# Sequential mutation of an antibody Fv against a DUF3263 domain-containing protein

## The target, its site and the starting design

The target was a DUF3263 domain-containing protein from Nocardiaceae; the name marks a domain of unknown function. The binder was an antibody Fv, with heavy chain HC and light chain LC. Residues are numbered sequentially along each chain, not by an antibody numbering scheme.

Target sequence: MTRTPFPAASRSTTPGAAPLATDPTDPSETDLAMVAFLRRWYVYGGGRAEDILVEFGLAPLEFFGRVKVSLENGVRVTDRALVEPMLAVCRKRLWLGQ

Starting design: VH: QVQLQQSGAELVKPGASVKLSCTPSGFSITEDYFQWVKQRPEQGLEWIGRIWPDFDFAKYDPKFQGKATITADTSSNTAYLQLSSLTSEDTAVYYCASRIPGSGGGGFSMYWGQGTTVTVSS VL: DIEMTQSPSSLGVSVGEKVTMSCKSSQNLSVNGLGKYRLAWYQQKPGQSPKLLIYWGSTRASGVPDRFTGTGSGTDFTLTISSVKAEDLAVYYCQQYTYSPSTFGAGTKLELK

Predicted structure:
């Protein structure tokens, strides 16, 4: 089976849509932006709660929960060796509740 | 030293296509996203769209759907903007810009290329 | 699309003068209660690429002098230059990056009287 690099249901958002982090009209780009953030910050423990809140409007529990699901459902990163380290950060942050 | 180098000026005929390039030095195009911005002579800035190279995912302003195609090649560390079916309305400077997260987990920088002038004349 | 309205379109100033310019969004850009907004200000000097001045509505980018201040909330944002220098003569653009597509204001041109 050919795997798409992104869920087939993604679409362009219309103007005036809800904030990026919680926007149901463009969830595919939001999920990509969140995975990209973790790819940058997983080496440093996943990023600070303040930065996540400013960038996405999410508390850490919601952020890492959503990123974990995205990675488990096959969002591709170019370097596949990063997937498990990124998941490990998600699991740790979820366990800590921070 | 962080820099975005854009390809050289283009003089093209109506109906043609052109492919512009944007190559960073000092960082990988997979760090974050690249965006492309159009500026017609003595006009403001228009957002064309952006690409997340690590996911090969591009997003466009609807008015550039069908006009612009944004791609990236991670092996050559280069982002591209292709413009099709050129008309005089496409005569502009085209900028690439990349967001780079700040060190230590906070903030970001934004780097802009020098711009590529596209002139469409009959 | 989110419409970003900048005023005035141009502004004549003398060196040393305090100036303010406005950027208004057709939609509320608020987040989180931290007083930060996904709104940026850029400076573009003649013949040059834009340069980031302010992001998150009020955070100065690295290397930007403290005479530049971004303020505002919700839909209304202001860029202030506390004491204009000759090198500040440029067009200033705001950009919302909260919603897709991202949009720029039309710019405010700062000119020497």
């Amino acid at each position: 089976m050919t795997r798409t690099p992104f869920p087939a249901a993604s679409r362009s958002t219309t103007p005036g849509a809800a904030p990026l982090a919680t926007d149901p009209t463009d969830p595919s780009e939001t999920d990509l932006a969140m995975v990209a953030f973790l790819r940058r910050w997983y080496v440093y423990g996943g990023g600070r709660a303040e930065d996540i809140l400013v960038e996405f409007g999410l508390a850490p529990l919601e952020f890492f929960g959503r990123v974990k699901v995205s990675l488990e459902n096959g969002v591709r990163v170019t370097d596949r060796a990063l997937v498990e380290p990124m998941l490990a950060v998600c699991r740790k942050r979820l366990w800590l509740g921070q | 030293q962080v820099q975005l180098q854009q390809s050289g000026a283009e003089l093209v005929k109506p109906g043609a296509s052109v492919k512009l390039s944007c190559t960073p030095s000092g960082f990988s195009i997979t760090e974050d996203y690249f965006q492309w911005v159009k500026q017609r002579p003595e006009q403001g800035l228009e957002w064309i769209g952006r690409i997340w190279p690590d996911f090969d995912f591009a997003k466009y302003d609807p008015k550039f759907q069908g006009k612009a195609t944004i791609t990236a090649d991670t092996s050559s560390n280069t982002a591209y903007l292709q413009l099709s079916s050129l008309t005089s309305e496409d005569t502009a400077v085209y900028y690439c810009a990349s967001r780079i997260p700040g060190s230590g987990g906070g903030g970001f920088s934004m780097y802009w290329g020098q711009g590529t002038t596209v002139t469409v004349s009959s | 699309d989110i419409e970003m309205t900048q005023s005035p379109s141009s502004l004549g100033v003398s060196v040393g003068e305090k100036v303010t310019m406005s950027c208004k969004s057709s939609q509320n850009l608020s987040v989180n209660g931290l007083g930060k907004y996904r709104l940026a200000w850029y400076q573009q000097k003649p013949g040059q690429s834009p340069k980031l001045l302010i992001y998150w509505g009020s955070t100065r980018a690295s290397g930007v002098p403290d005479r530049f201040t971004g303020t505002g909330s919700g839909t209304d944002f202001t860029l202030t230059i506390s004491s204009v220098k000759a090198e500040d003569l440029a067009v200033y653009y705001c950009q919302q990056y909260t919603y897709s597509p991202s949009t720029f204001g039309a710019g405010t041109k700062l000119e020497l009287k």

The site was largely helical. One helical stretch offered a greasy face (Leu32, Ala33, Val35, Ala36) between an acidic residue, Glu29, and a basic pair, Arg39 and Arg40. A second offered Leu53, Val54 and Glu55, and a loop added Arg76, Val77 and Thr78. In the starting model, the second heavy-chain loop (CDR-H2) covered the first stretch, while the light chain lay mainly over Leu53 and Val54.

All structures and outcomes below were computed, and the verdicts on binding express predicted interface quality without any experimental support. Each trial was compared with the working design, meaning the best design up to that point.

## Trial 1: HC T30V and HC F57L

Two heavy-chain residues were changed together. Thr30, in CDR-H1, hydrogen-bonded to target Arg39, and Phe57, in CDR-H2, packed against target Glu29 and Leu32. The pair was predicted to weaken binding, and the working design stayed as it was. The variant's placement was not modelled reliably, so its new contacts are unknown. Valine cannot hydrogen-bond through its side chain and leucine lacks an aromatic ring, so either loss may have contributed.

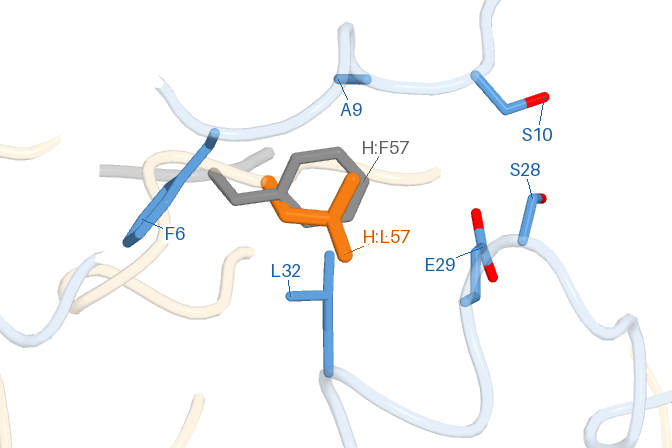
Close-up of HC F57L near target Glu29 and Leu32, with the old side chain in gray, the new one in orange and the target's residues in blue. Here and below, any dashes link polar atoms that lie close in one sampled model; the text goes by what most predictions agree on, which may be fewer bonds.

## Trial 2: HC F57L and HC R99Y

F57L was tried again, now beside a mutation in CDR-H3, where Arg99 formed a salt bridge with target Glu55. Binding was again predicted to weaken, and neither mutation was kept. No trustworthy arrangement emerged for the new side chains. Tyrosine carries no positive charge to offer Glu55, which is one plausible reason, but the trial cannot separate that loss from the change at position 57.

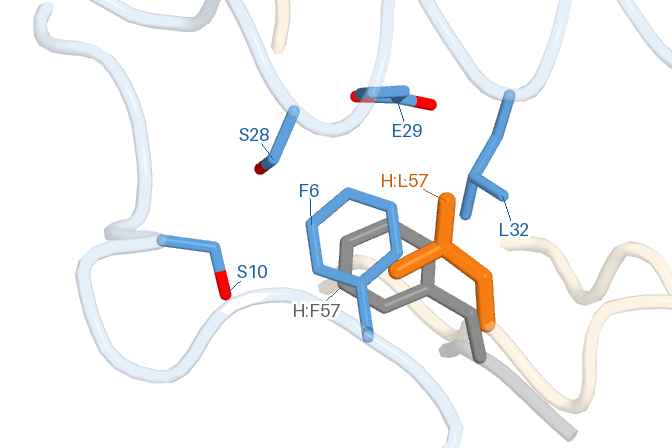
Close-up of HC F57L, laid onto the earlier design's pose, near target Glu29 and Leu32.

## Trial 3: HC F55Y

Phe55, in CDR-H2, sat on the greasiest part of the site, packing against target Leu32, Val35, Ala36, Val75 and Val77. Y55 differs from it only by a hydroxyl group. This single mutation was predicted to diminish binding, and Phe55 was retained. The new contacts could not be assigned with confidence, but a polar group placed among nonpolar side chains would be expected to be unwelcome.

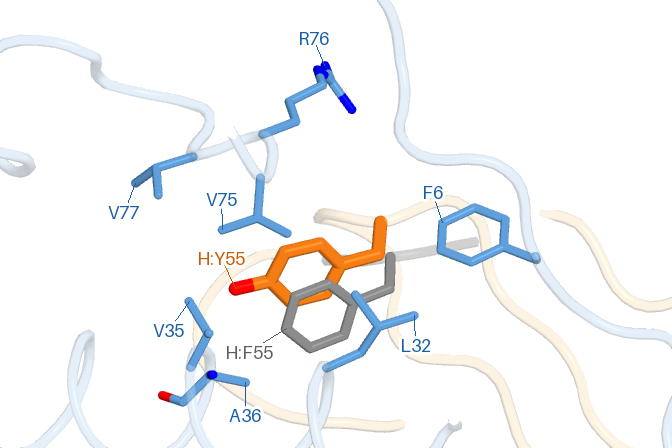
Close-up of HC F55Y near target Leu32, Val35, Ala36 and Val77.

## Trial 4: HC R99N and LC Y99I

Here Arg99, with its salt bridge to target Glu55, became asparagine, while LC Tyr99, a CDR-L3 residue with no steady target contact, became isoleucine. Binding was predicted to stay about the same, so the working design was unchanged. The pose shifted. Asn99 made only marginal contact with target Ala18 and Arg40, and Ile99 packed against Pro24. HC Asp32 took up a salt bridge with Arg40 as HC Glu31 gave up its own. The new contacts may have offset the lost ones, though the shift makes this hard to judge.

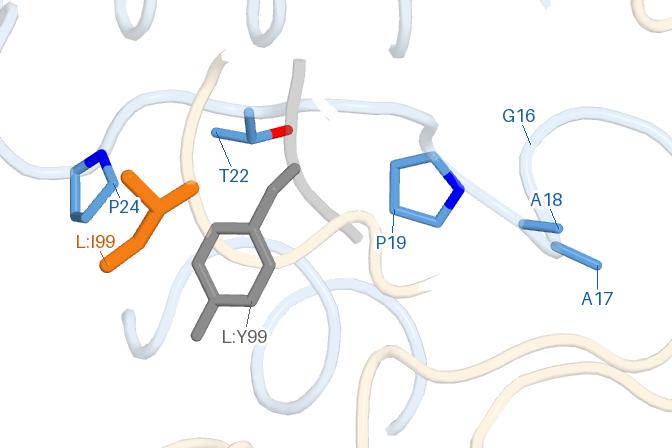
Close-up of LC Y99I near target Ala18, Thr22 and Pro24.

## Trial 5: HC R50T and HC D54S

Both mutations fell in CDR-H2. Arg50 formed a salt bridge with target Glu29. Asp54 packed against Arg39 and formed a salt bridge with it, and also hydrogen-bonded to Thr78 through both backbone and side chain. Together the changes were predicted to weaken binding greatly, and both were dropped. The model gave no dependable position for either new residue. Two charged partners were removed at once, a likely but unproven cause, and the trial does not show which mattered more.

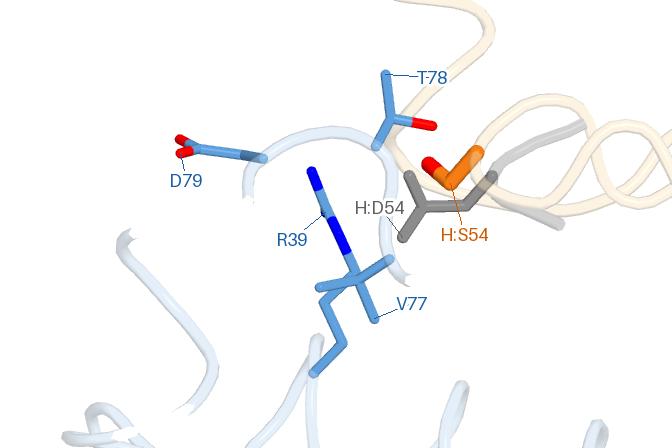
Close-up of HC D54S, laid onto the earlier design's pose, near target Arg39 and Thr78.

## Trial 6: HC R50F and LC K36F

Arg50 was changed again, this time to a large aromatic residue, together with LC Lys36 in CDR-L1, which packed against target Val54. The pair was predicted to weaken binding and was not adopted. Where the two phenylalanines settled remained uncertain. Phenylalanine cannot answer the negative charge of Glu29, which may explain part of the loss; the share due to LC position 36 is unknown.

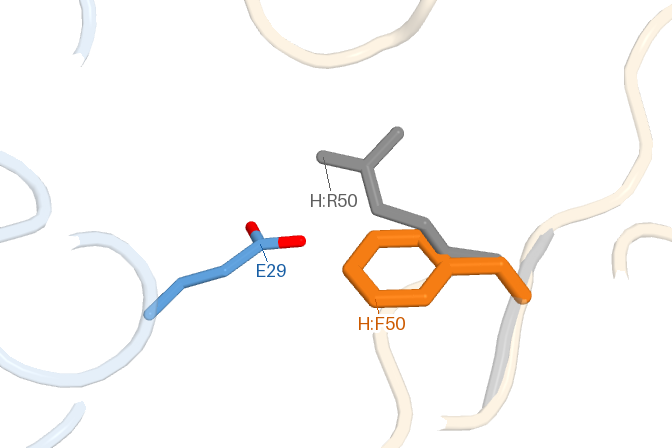
Close-up of HC R50F, laid onto the earlier design's pose, near target Glu29.

## Trial 7: HC E31S and LC T98Y

In CDR-H1, Glu31 formed a salt bridge with target Arg40. LC Thr98, in CDR-L3, had no steady contact with the target. Replacing both was predicted to strengthen binding, and the double mutant became the working design. Ser31 kept only a slight touch on Arg40, Tyr98 gained no steady contact, and the pose shifted. These contacts do not explain the gain, which belongs to the pair, since neither mutation was tested alone.

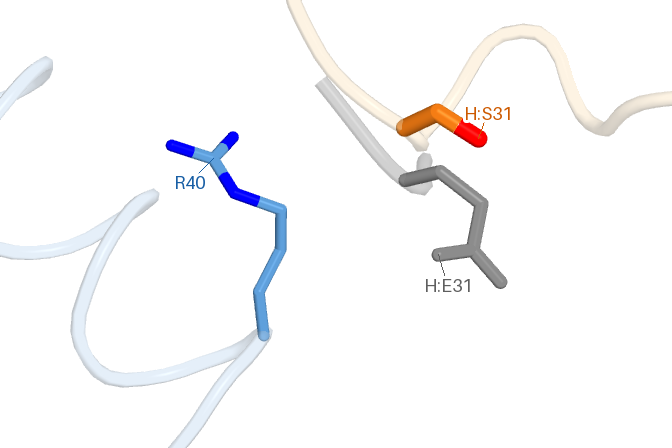
Close-up of HC E31S near target Arg40.

## Trial 8: HC W52Y

Trp52, in CDR-H2, hydrogen-bonded to target Glu29 and packed against Glu29, Ala33 and Ala36. Its replacement by the smaller tyrosine was predicted to weaken binding, so the tryptophan stayed. Tyr52 still packed against both alanines but lost its contacts with Glu29. HC Lys59 gained a salt bridge with Glu29, and LC Lys36 packed against Val54, evidently without making up the difference. The smaller aromatic surface is a reasonable explanation.

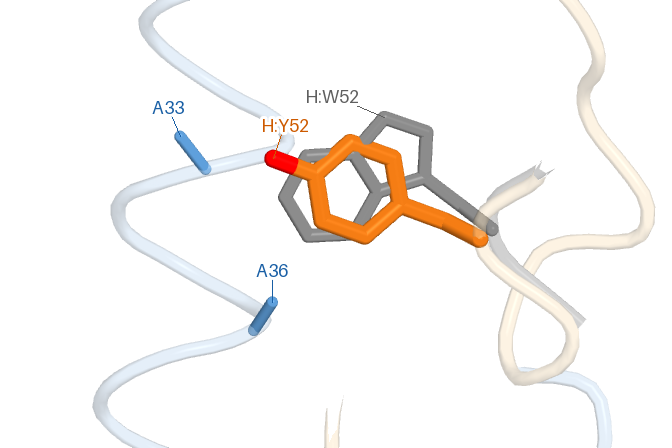
Close-up of HC W52Y, with the old binder laid onto the new pose, near target Ala33 and Ala36.

## Trial 9: HC G104Y

Gly104, in CDR-H3, lay at the margin of the interface, lightly touching target Trp41, Arg48 and Asp51. Exchanging it for tyrosine was predicted to leave binding essentially unchanged, and the glycine was kept. Despite its size, Tyr104 made only faint contact with Trp41 and Asp51. The pose shifted, and LC Asn32 gained a hydrogen bond to the backbone of Val54. The added aromatic ring apparently found no firm partner.

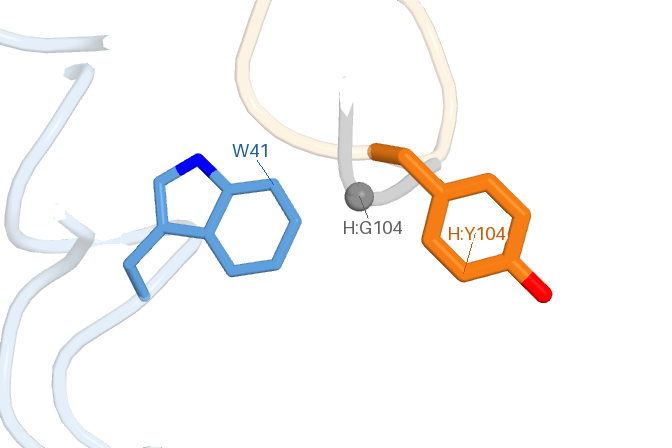
Close-up of HC G104Y near target Trp41.

## Trial 10: HC D54A

Asp54 still held its salt bridge with target Arg39 and its hydrogen bonds to Thr78. Cutting it back to alanine was predicted to boost binding greatly, and D54A was carried forward. Ala54 kept its packing on Arg39 and its backbone hydrogen bonds to Thr78, losing only the side-chain interactions. Nearby, HC Trp52 added packing on Leu32. A possible reason is that the buried charge cost more in lost water than its salt bridge repaid. The poor result of D54S does not contradict this, because R50T accompanied it.

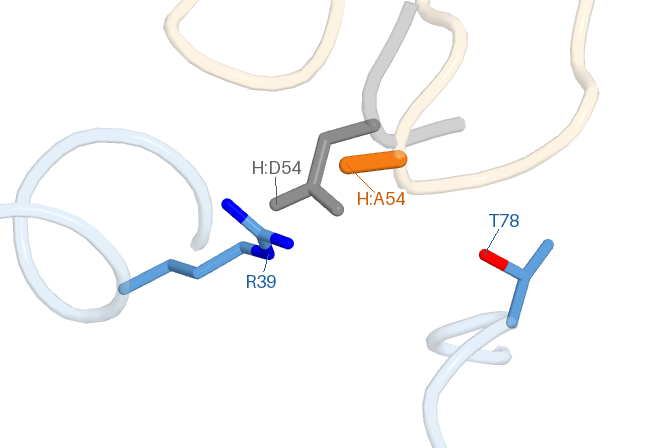
Close-up of HC D54A near target Arg39 and Thr78.

## Trial 11: HC W52Y

The same mutation was repeated in the new background, where Trp52 hydrogen-bonded to target Glu29 and packed against Leu32, Ala33 and Ala36. This time it was predicted to weaken binding greatly, and Trp52 remained. Tyr52 kept only the two alanines. The pose shifted, HC Lys59 gained a salt bridge with Asp26, and HC Phe57 lost its packing there. With Leu32 now among the lost contacts, the smaller side chain probably left more greasy surface uncovered.

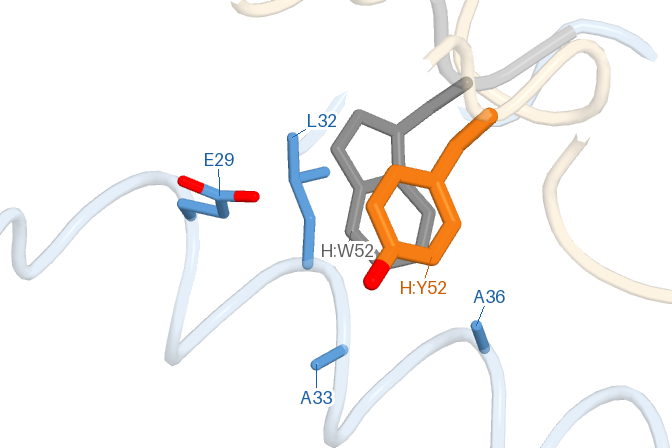
Close-up of HC W52Y near target Glu29, Leu32, Ala33 and Ala36.

## Trial 12: HC W52F and HC F108N

Trp52, with the same contacts, was next changed to phenylalanine, alongside Phe108 in CDR-H3, which had no steady target contact. The combination was predicted to diminish binding greatly and was set aside. Neither new residue could be placed confidently. Phenylalanine is smaller than tryptophan and cannot hydrogen-bond through its side chain, which may have contributed, but the effect of F108N was not isolated.

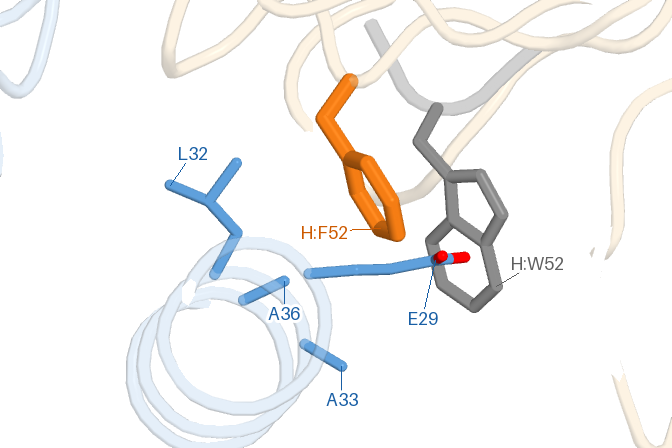
Close-up of HC W52F near target Glu29, Leu32, Ala33 and Ala36.

## Trial 13: HC W52Y, HC F55V and HC P101L

W52Y returned with two partners. Phe55 packed against target Leu32, Val35, Ala36, Val75 and Val77, and Pro101, in CDR-H3, packed against Arg40. The triple mutant was predicted to strengthen binding and became the working design. The pose shifted: Tyr52 held Ala33 and Ala36, Val55 held Leu32, Val35 and Ala36, and Leu101 moved onto Phe37 and Glu55. HC Pro53 gained a backbone hydrogen bond to Thr78, and HC Asp56 packed against Arg76. Tyr52 had fared poorly alone, so its partners, or the combination, probably made it acceptable; their shares cannot be separated.

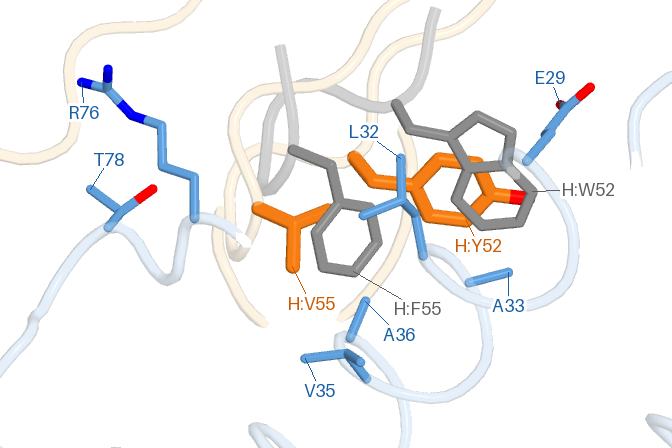
Close-up of HC W52Y and HC F55V near target Leu32, Ala33, Val35 and Ala36.

## Trial 14: LC Y99T

LC Tyr99, without a steady target contact, was replaced by threonine. Predicted binding was about the same, and the tyrosine was kept. Thr99 made no steady contact either, although the pose shifted. A position that does not engage the target would be expected to tolerate such a change.

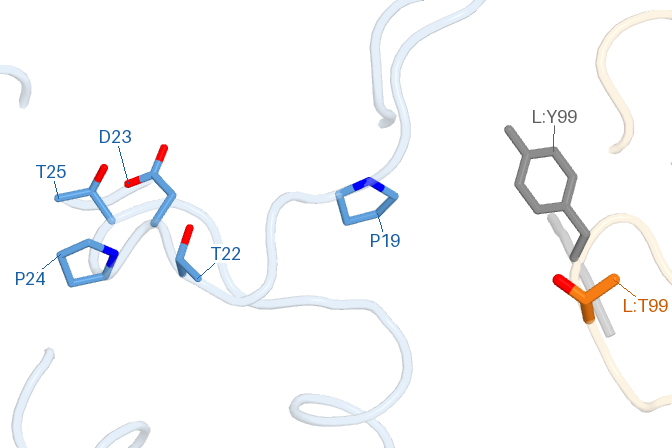
Close-up of LC Y99T near target Thr22, Asp23 and Pro24.

## Trial 15: HC P53F

Pro53, in CDR-H2, made a backbone hydrogen bond to target Thr78. Its mutation to phenylalanine was predicted to weaken binding, so Pro53 was retained. Phe53 preserved that hydrogen bond, but HC Thr74 lost its packing on Thr78. The bulky nonpolar side chain seemingly found no surface to cover.

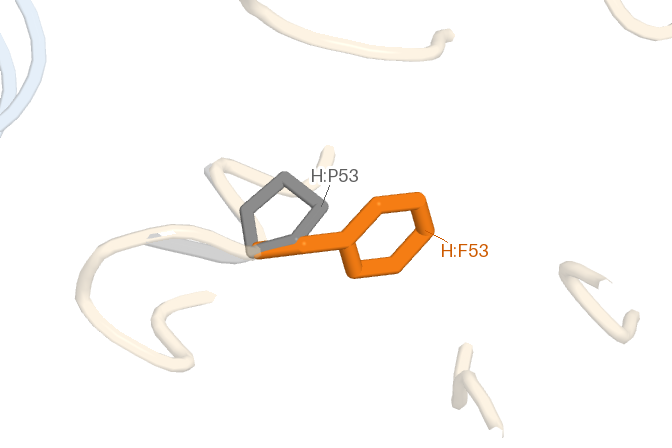
Close-up of HC P53F, where no target residue is close enough to be drawn.

## The best design

The best design was the triple mutant of Trial 13, carrying HC E31S, W52Y, D54A, F55V and P101L with LC T98Y. Relative to the start, it was predicted to boost binding greatly.

Final design: VH: QVQLQQSGAELVKPGASVKLSCTPSGFSITSDYFQWVKQRPEQGLEWIGRIYPAVDFAKYDPKFQGKATITADTSSNTAYLQLSSLTSEDTAVYYCASRILGSGGGGFSMYWGQGTTVTVSS VL: DIEMTQSPSSLGVSVGEKVTMSCKSSQNLSVNGLGKYRLAWYQQKPGQSPKLLIYWGSTRASGVPDRFTGTGSGTDFTLTISSVKAEDLAVYYCQQYYYSPSTFGAGTKLELK

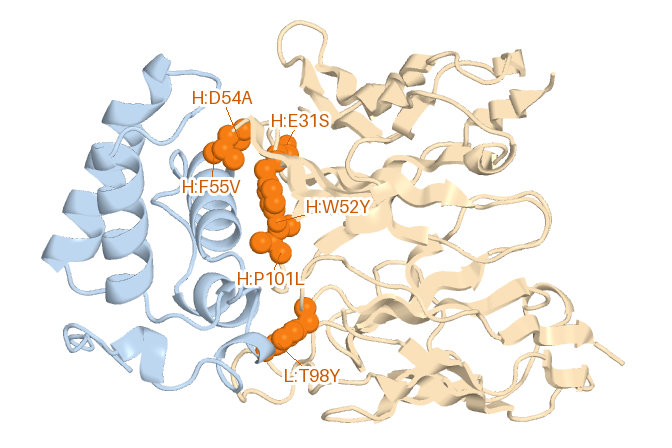
The whole final complex, with the target in pale blue, the binder in pale orange and the side chains that differ from the start as orange spheres.

## What this target wants from a binder

The predictions favored a compact, mostly nonpolar CDR-H2 over target Leu32, Ala33, Val35 and Ala36. At HC position 55 a purely nonpolar side chain was preferred: tyrosine did poorly, whereas valine was accepted within a successful trio. Position 52 needed an aromatic residue suited to its surroundings, with tryptophan better in the earlier backgrounds and tyrosine workable only beside F55V and P101L. At position 54, small, uncharged alanine was clearly favored over aspartate, while the backbone bonds to Thr78 were worth keeping. Proline suited position 53 better than a bulky aromatic.

Around this patch, charge appeared to matter. Arg50 facing Glu29 looked valuable, since both replacements accompanied weaker predictions, though always with a second mutation. The case for Arg99 facing Glu55 was less certain, because asparagine was tolerated in one pair. Phe57 also seemed worth keeping, with the same reservation about paired changes. In the final model, HC Asp56 formed a salt bridge with Arg76, and LC Leu34, Lys36 and Trp56 packed against Val54.

The predictions therefore advised against polar groups in the greasy patch, against removing Arg50, and against assuming that every salt bridge helps: the one from Asp54 was better lost. LC position 99 offered little leverage in either direction.